Editing a minibinder against peptide-methionine (S)-S-oxide reductase

The target was peptide-methionine (S)-S-oxide reductase from Chlamydomonadales.

Target sequence: MPEASFAKLPGVVKTRVGYTGGSRPNPTYESVCAGDGHTEAMRVWFDPAIISYEDLLKQFFREHDPTQKSKCQYKSAVWYHSEAQRTALAAVMKELEGKYRVRLATTVDPAGDWWDAEEYHQKYIEKSMMRRGSAGWW

Starting binder sequence: DEEVEEITISMNRRALLRFAALLAIARRRYRRYRRENGDDDDDDDEEEEEEEELMAFIIILAASQ

A model of the two together, with the target as the first chain:
Amino acid sequence: MPEASFAKLPGVVKTRVGYTGGSRPNPTYESVCAGDGHTEAMRVWFDPAIISYEDLLKQFFREHDPTQKSKCQYKSAVWYHSEAQRTALAAVMKELEGKYRVRLATTVDPAGDWWDAEEYHQKYIEKSMMRRGSAGWW
Amino acid sequence: DEEVEEITISMNRRALLRFAALLAIARRRYRRYRRENGDDDDDDDEEEEEEEELMAFIIILAASQ
Repeated sequence: MPEASFAKLPGVVKTRVGYTGGSRPNPTYESVCAGDGHTEAMRVWFDPAIISYEDLLKQFFREHDPTQKSKCQYKSAVWYHSEAQRTALAAVMKELEGKYRVRLATTVDPAGDWWDAEEYHQKYIEKSMMRRGSAGWW
Repeated sequence: DEEVEEITISMNRRALLRFAALLAIARRRYRRYRRENGDDDDDDDEEEEEEEELMAFIIILAASQ
């Protein structure tokens, strides 16, 4: 695929955006903006036979300044889903801290409750004046 | 039917929006590759809906600035 860096079959299967990291159930965009303890985050499902967890982590760290501390809503963060992921994440962060002689502000936590912004977004679209022309099967 | 893994991340909003856009492009190219190689069922409508939802979320995030 000649079009961009991901043209080599990056193995990204699905993505979702949402909220996680806080303790309050049912966060909304508004409550997260008000600082309810949740973080705006993205879940990415990938095929590890095509792209590795470490490759995605390295891309993640390239896309922002992970030494910058930010409020909870926008912080640099990774939530790991297994002990293997925890170990790999620690190794990547240690490598980066050593190589650039910095301390990363990125938080590391086990994955917990998740609230899908897609569901919030889906409800908005379904109620909009642009509902798909009243197509009946919907 | 192969196993997939999950990564969950966050970064500052502008960077997250850029990363999400890059992943959406990568997913479109992966879908096209799968179709051309006959590996996929006909899932284009579902994936387009997912891309539209991601783009709408990105727009909502940008508008909240």

All structures and binding outcomes here were computed, and none was measured in an experiment.

The first mutant put isoleucine in place of the binder's Thr8 and glutamine in place of Glu53, and its predicted binding was on par with the starting design's. Ile8 traded a hydrogen bond to target His81 for packing and kept its backbone bond to target Trp79. Gln53 gained hydrogen bonds to target Arg16 and Glu118. These brought no net benefit, so the starting design remained the best design so far.

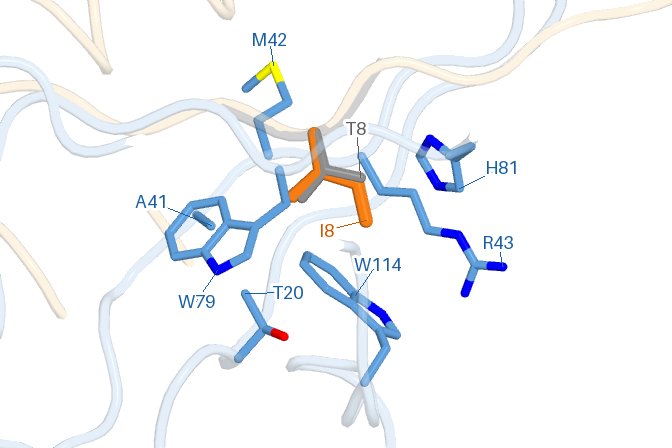
Isoleucine (orange) in place of binder Thr8 (gray), with target residues including Arg43, Trp79, His81 and Trp114 in blue. In every panel, a dashed line is a polar contact in that particular model; the text counts only contacts that most of the models share.

With aspartate in place of Glu5 and leucine in place of Ile9, the binder was expected to bind about as well as the best design so far. Its pose shifted, but the two positions kept their backbone hydrogen bonds to target Phe46 and Met42 and their packing partners, as similar side chains often can. Neither edit was kept.

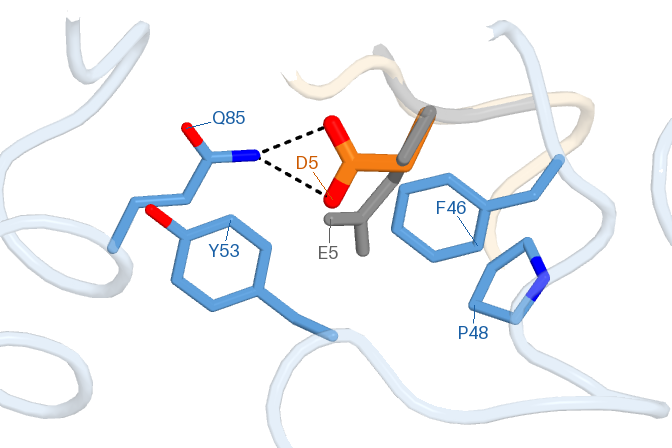
Aspartate in place of binder Glu5, with target Phe46, Pro48 and Gln85.

Threonine in place of Leu16, alanine in place of Leu22 and lysine in place of Arg27 made the binder's predicted binding worse, and the mutant was dropped. It could not be placed reliably on the target. The two leucines had rested against target Met42 and Phe6, so smaller side chains may have loosened the first helix, though the lysine could also have contributed.

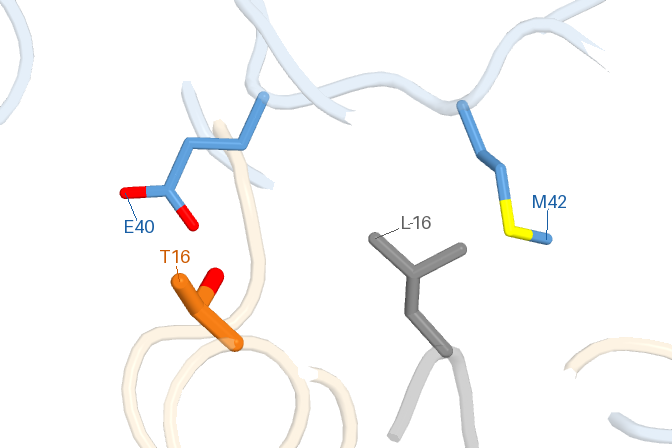
Threonine in place of binder Leu16, laid onto the earlier design's pose, with target Glu40 and Met42.

Next came proline in place of Val4, glycine in place of Ala15 and alanine in place of Arg27, with modelled binding level with the best design so far. Gly15 lost its packing against target His64, and Ala27 only grazed target Val12 to Lys14. In the shifted pose, Pro4 met target Trp45 and binder Leu16 reached target Glu40, perhaps compensating. The edits were not carried forward.

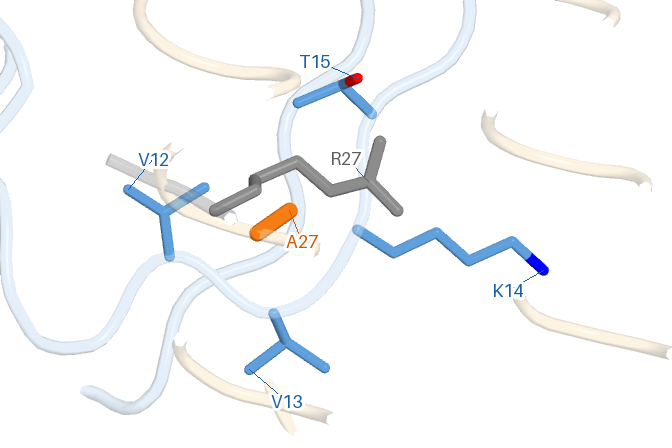
Alanine in place of binder Arg27, with target Val12, Val13 and Lys14.

A mutant with glutamate in place of Thr8 and leucine in place of Phe57 was predicted to bind about as tightly as the best design so far. Glu8 preserved threonine's hydrogen bond to target His81 but formed no salt bridge with target Arg43. Leu57 found target Val17, where phenylalanine had lacked a stable partner. The starting design stayed in place.

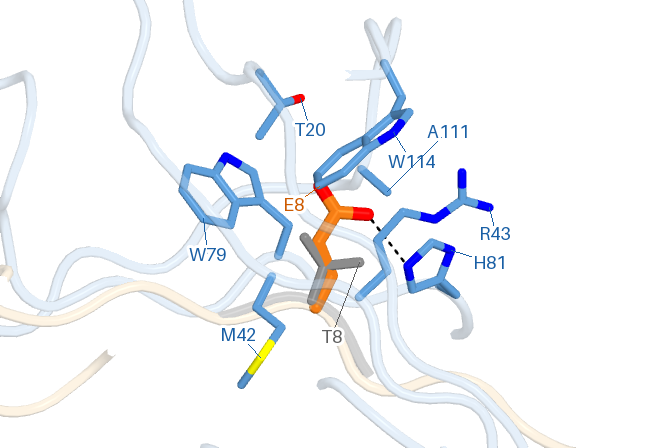
Glutamate in place of binder Thr8, with target Arg43, Trp79, His81 and Trp114.

Valine in place of Ile9, phenylalanine in place of Arg27 and proline in place of Ser64 weakened predicted binding and were discarded. With no dependable model of the complex, the cause was uncertain. Valine might have fallen short of target Phe60, phenylalanine could not supply arginine's hydrogen bond to the backbone of target Val13, and proline might have disturbed the end of the binder's second helix.

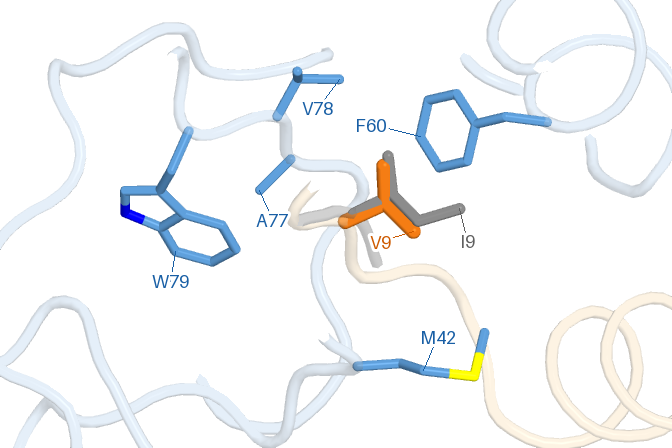
Valine in place of binder Ile9, with target Met42, Phe60 and Val78.

For glutamine in place of Glu6 and methionine in place of Leu16, predicted binding was stronger than that of the best design so far. Gln6 gave up a salt bridge with target Arg43 but still lay against target Trp45 and His81. The pose shifted, and binder Thr8 gained a hydrogen bond to that arginine. The longer, more flexible Met16 reached target Ala41 as well as Met42. Either edit could have helped, and this mutant became the best design so far.

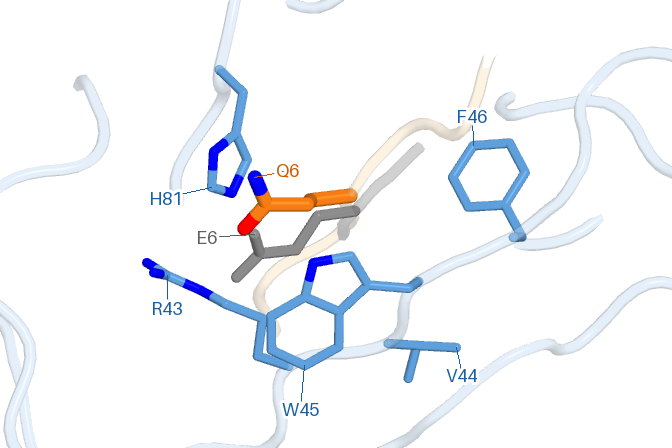
Glutamine in place of binder Glu6, with target Arg43, Trp45 and His81.

Built on that design, a mutant with isoleucine in place of Thr8 and alanine in place of Arg27 was expected to bind about equally well. Ile8 lost the side-chain hydrogen bonds to target Arg43 and His81 but packed against both, while binder Gln6 picked up a bond to the arginine. Ala27 exchanged a hydrogen bond to target Val13 for contact with target Val12. Gains and losses seemed to balance, and the mutant was set aside.

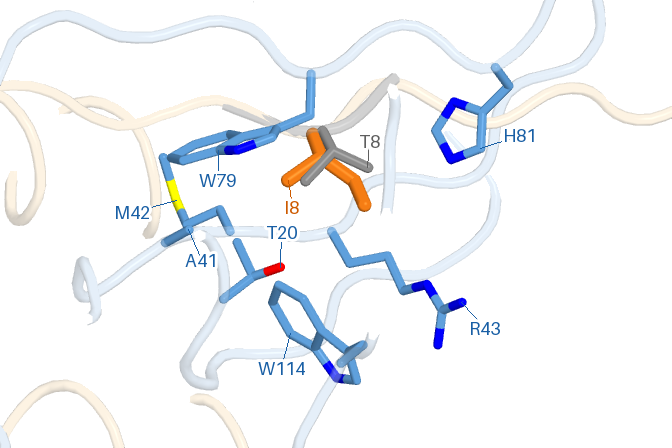
Isoleucine in place of binder Thr8, with target Arg43, Trp79, His81 and Trp114.

Proline in place of Val4 and leucine in place of Ile7 made no real difference to predicted binding. Pro4 held on to target Trp45 and added Val13. Leu7 stayed in the hydrophobic pocket of target Val44, Phe46, Tyr53 and Leu56, losing only Leu57, which suggested that the pocket could accept either branched shape. Neither edit was adopted.

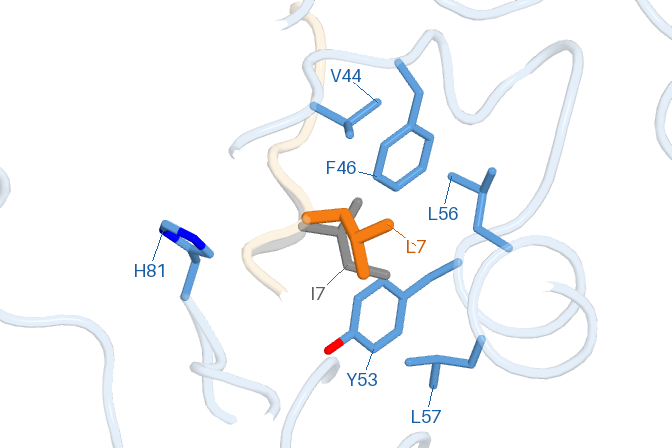
Leucine in place of binder Ile7, with target Val44, Phe46, Tyr53, Leu56 and Leu57.

Another mutant carried valine in place of Thr8 and glycine in place of Met11, and its computed binding was weaker than that of the best design so far. Val8 made the same contacts as isoleucine had there. Met11 had nestled against target Phe60 and His64, which glycine, lacking a side chain, scarcely reached. That loss was a plausible cause, though it was not tested alone. Both edits were dropped.

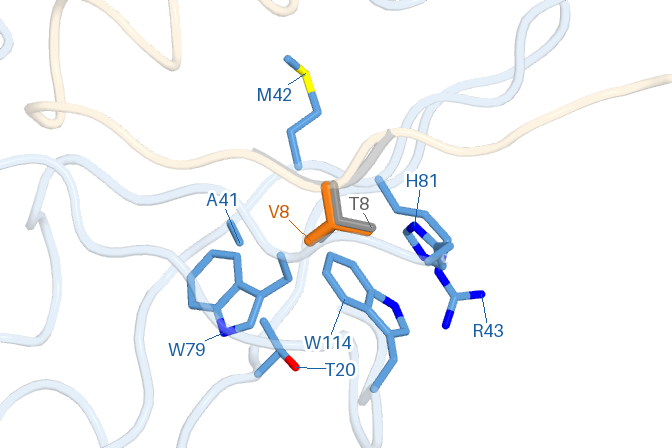
Valine in place of binder Thr8, with target Arg43, Trp79, His81 and Trp114.

With isoleucine in place of Leu22 and methionine in place of Ala63, the binder was predicted to hold the target about as well as the best design so far. Ile22 kept contact with target Phe6 but lost Ala7, and binder position 63 had no lasting contact before or after. The interface changed little, and the edits were left behind.

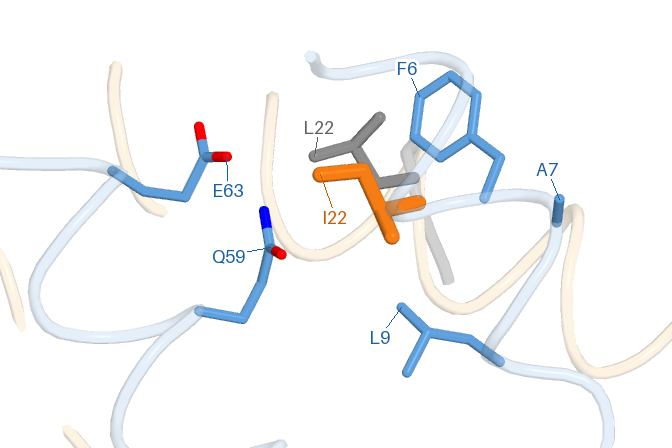
Isoleucine in place of binder Leu22, with target Phe6, Ala7 and Gln59.

Isoleucine in place of Ser10 and leucine in place of Arg27 made predicted binding far worse, and neither was retained. No trustworthy pose emerged. Ser10 had hydrogen-bonded to the backbone of target Glu40 and Lys75 while fitting against target Ala41 and Trp79, a site probably ill suited to a bulkier side chain with no hydroxyl. Leucine also could not make arginine's bond to target Val13, although earlier mutants had tolerated alanine at that binder position.

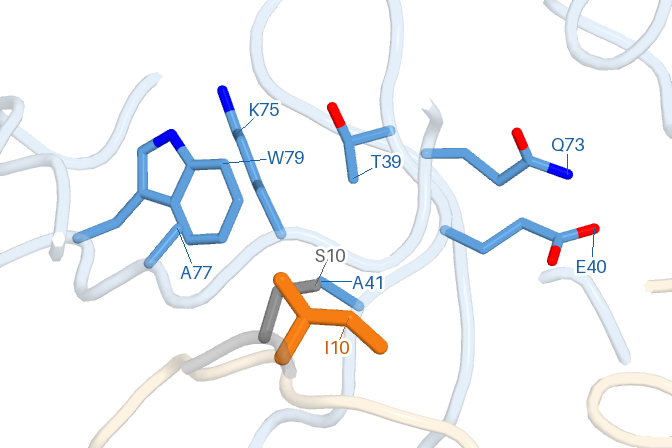
Isoleucine in place of binder Ser10, with target Glu40, Ala41, Lys75 and Trp79.

For methionine in place of Gln6 and phenylalanine in place of Tyr30, modelled binding fell below that of the best design so far. Met6 kept glutamine's contacts and added packing against target Arg43, which binder Thr8 lost. Phe30 no longer held target Pro10, Gly11 or Ile50. The tyrosine hydroxyl may have helped seat the helix, or position 6 may have preferred a polar residue. The mutant was discarded.

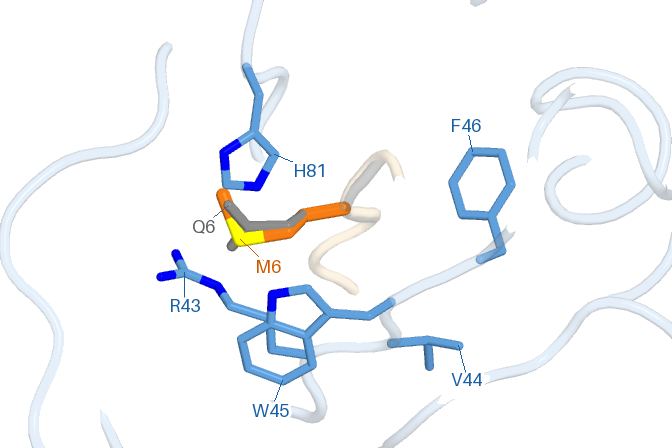
Methionine in place of binder Gln6, with target Arg43, Trp45 and His81.

A mutant with aspartate in place of Glu5 and lysine in place of Arg27 was expected to bind much like the best design so far. Both edits preserved charge. Asp5 lost contact with target Pro48 but kept its hydrogen bonds to target Phe46 and Gln85, while Lys27 leaned on target Val12 and Val13 without arginine's hydrogen bond. Neither went forward.

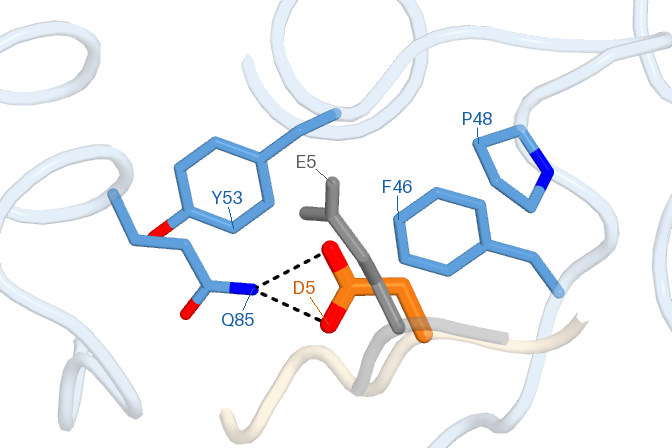
Aspartate in place of binder Glu5, with target Phe46, Pro48 and Gln85.

Leucine in place of Glu3, glutamine in place of Glu5 and glycine in place of Arg18 reduced predicted binding and were not kept. Leu3 stayed at the fringe of the interface, and Gln5 reproduced glutamate's contacts. Gly18 lost both a salt bridge with target Glu63 and a hydrogen bond to its backbone. That loss, along with glycine's tendency to destabilize helices, offered a possible explanation, though the edits were not separated.

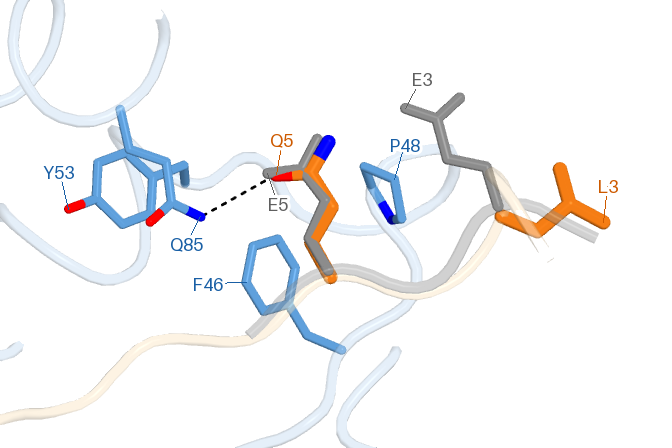
Glutamine in place of binder Glu5 and leucine in place of binder Glu3, with target Phe46, Pro48 and Gln85.

The next mutant had isoleucine in place of Thr8, glycine in place of Ala15 and arginine in place of Ile60, and its predicted binding was far stronger than that of the best design so far. Ile60 had touched target Ile125. Arg60 instead formed a salt bridge with target Glu40, hydrogen-bonded to target Tyr29 and packed against target Tyr29, Tyr120 and Tyr124. An acid among aromatic rings is a natural home for arginine's flat, positively charged tip.

Ile8 again packed against target Arg43, Trp79, His81 and Trp114, while Gly15 only brushed target Glu63 and His64. Both edits had appeared in mutants with unchanged predicted binding, making the arginine's contacts an attractive explanation, but no mutant isolated it. All three edits entered the new best design so far.

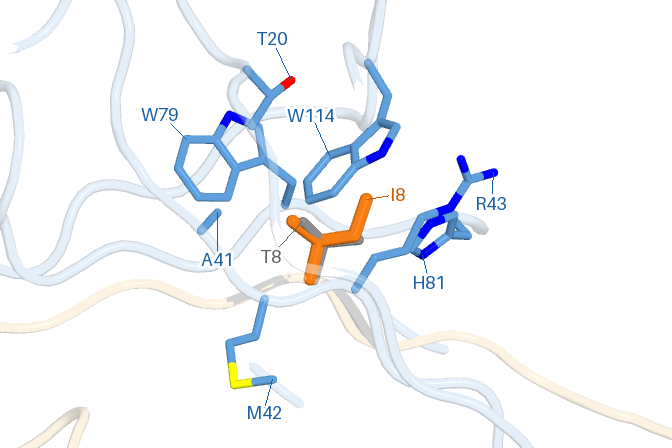
Isoleucine in place of binder Thr8, with target Arg43, Trp79, His81 and Trp114.

With alanine in place of Arg27, glutamine in place of Glu53 and methionine in place of Leu54, the binder was expected to bind far less tightly than the best design so far. Arg27 had by now lain along target Val12 to Thr15, bonding to the backbone of Val12 and Val13, and alanine gave up nearly all of this. Gln53 removed a negative charge near target Glu118, and Met54 gained packing against target Thr15 and Val17, but neither rescued the mutant. Ala27 had been tolerated earlier, so the arginine may have mattered more in this design, or the other edits carried costs that the contacts did not reveal. None was kept.

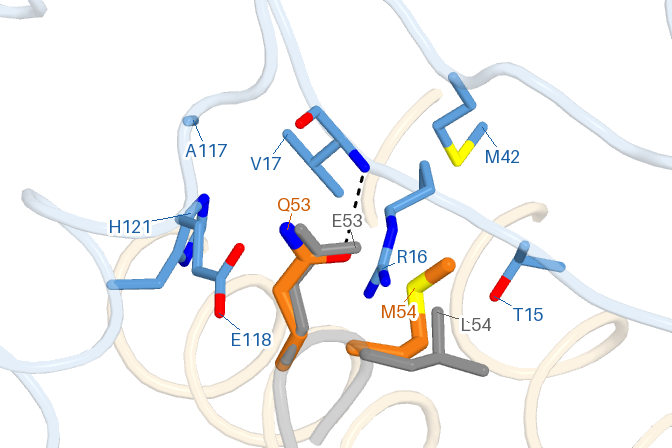
Glutamine in place of binder Glu53 and methionine in place of binder Leu54, with target Thr15, Arg16, Val17 and Glu118.

The best design overall had glutamine in place of Glu6, isoleucine in place of Thr8, glycine in place of Ala15, methionine in place of Leu16 and arginine in place of Ile60. It was predicted to bind far better than the starting design, with a confidently modelled interface.

Final binder sequence: DEEVEQIIISMNRRGMLRFAALLAIARRRYRRYRRENGDDDDDDDEEEEEEEELMAFIIRLAASQ

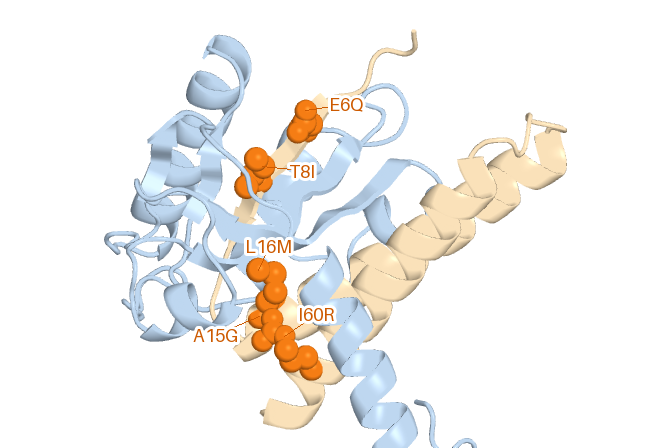
The whole final complex, with the target in pale blue, the binder in pale orange and side chains that differ from the start as orange spheres.

The predictions favored a binder whose strand, from Glu5 to Ser10, made backbone hydrogen bonds with target Met42, Val44 and Phe46 on one side and target Ala77 and Trp79 on the other. Along it, they favored isoleucine or leucine at positions 7 and 9 for hydrophobic packing, and a small hydrogen-bonding serine at 10, followed by methionine at 11 against target Phe60 and His64. Binder position 5 accepted either acid, and position 8 accepted threonine, isoleucine or glutamate. Glutamine at 6 did well together with methionine at 16.

On the binder's first helix, the favored design had hydrophobic residues at 16, 19, 22 and 23 covering the surface around target Phe6 and Met42. It placed Arg18 beside target Glu63, Arg27 along the backbone of target Val12 and Val13, and Tyr30 against target Pro10. On the second helix, it set Arg60 among target Glu40 and the neighboring tyrosines.

The predictions disfavored mutants that put bulk at binder position 10, removed the side chain at 11 or 18, shrank 16 and 22 together, or paired methionine at 6 with phenylalanine at 30. No mutant that replaced Arg27 improved predicted binding, and several worsened it. Because every mutant combined edits, these preferences were firmer for the combinations than for any single residue.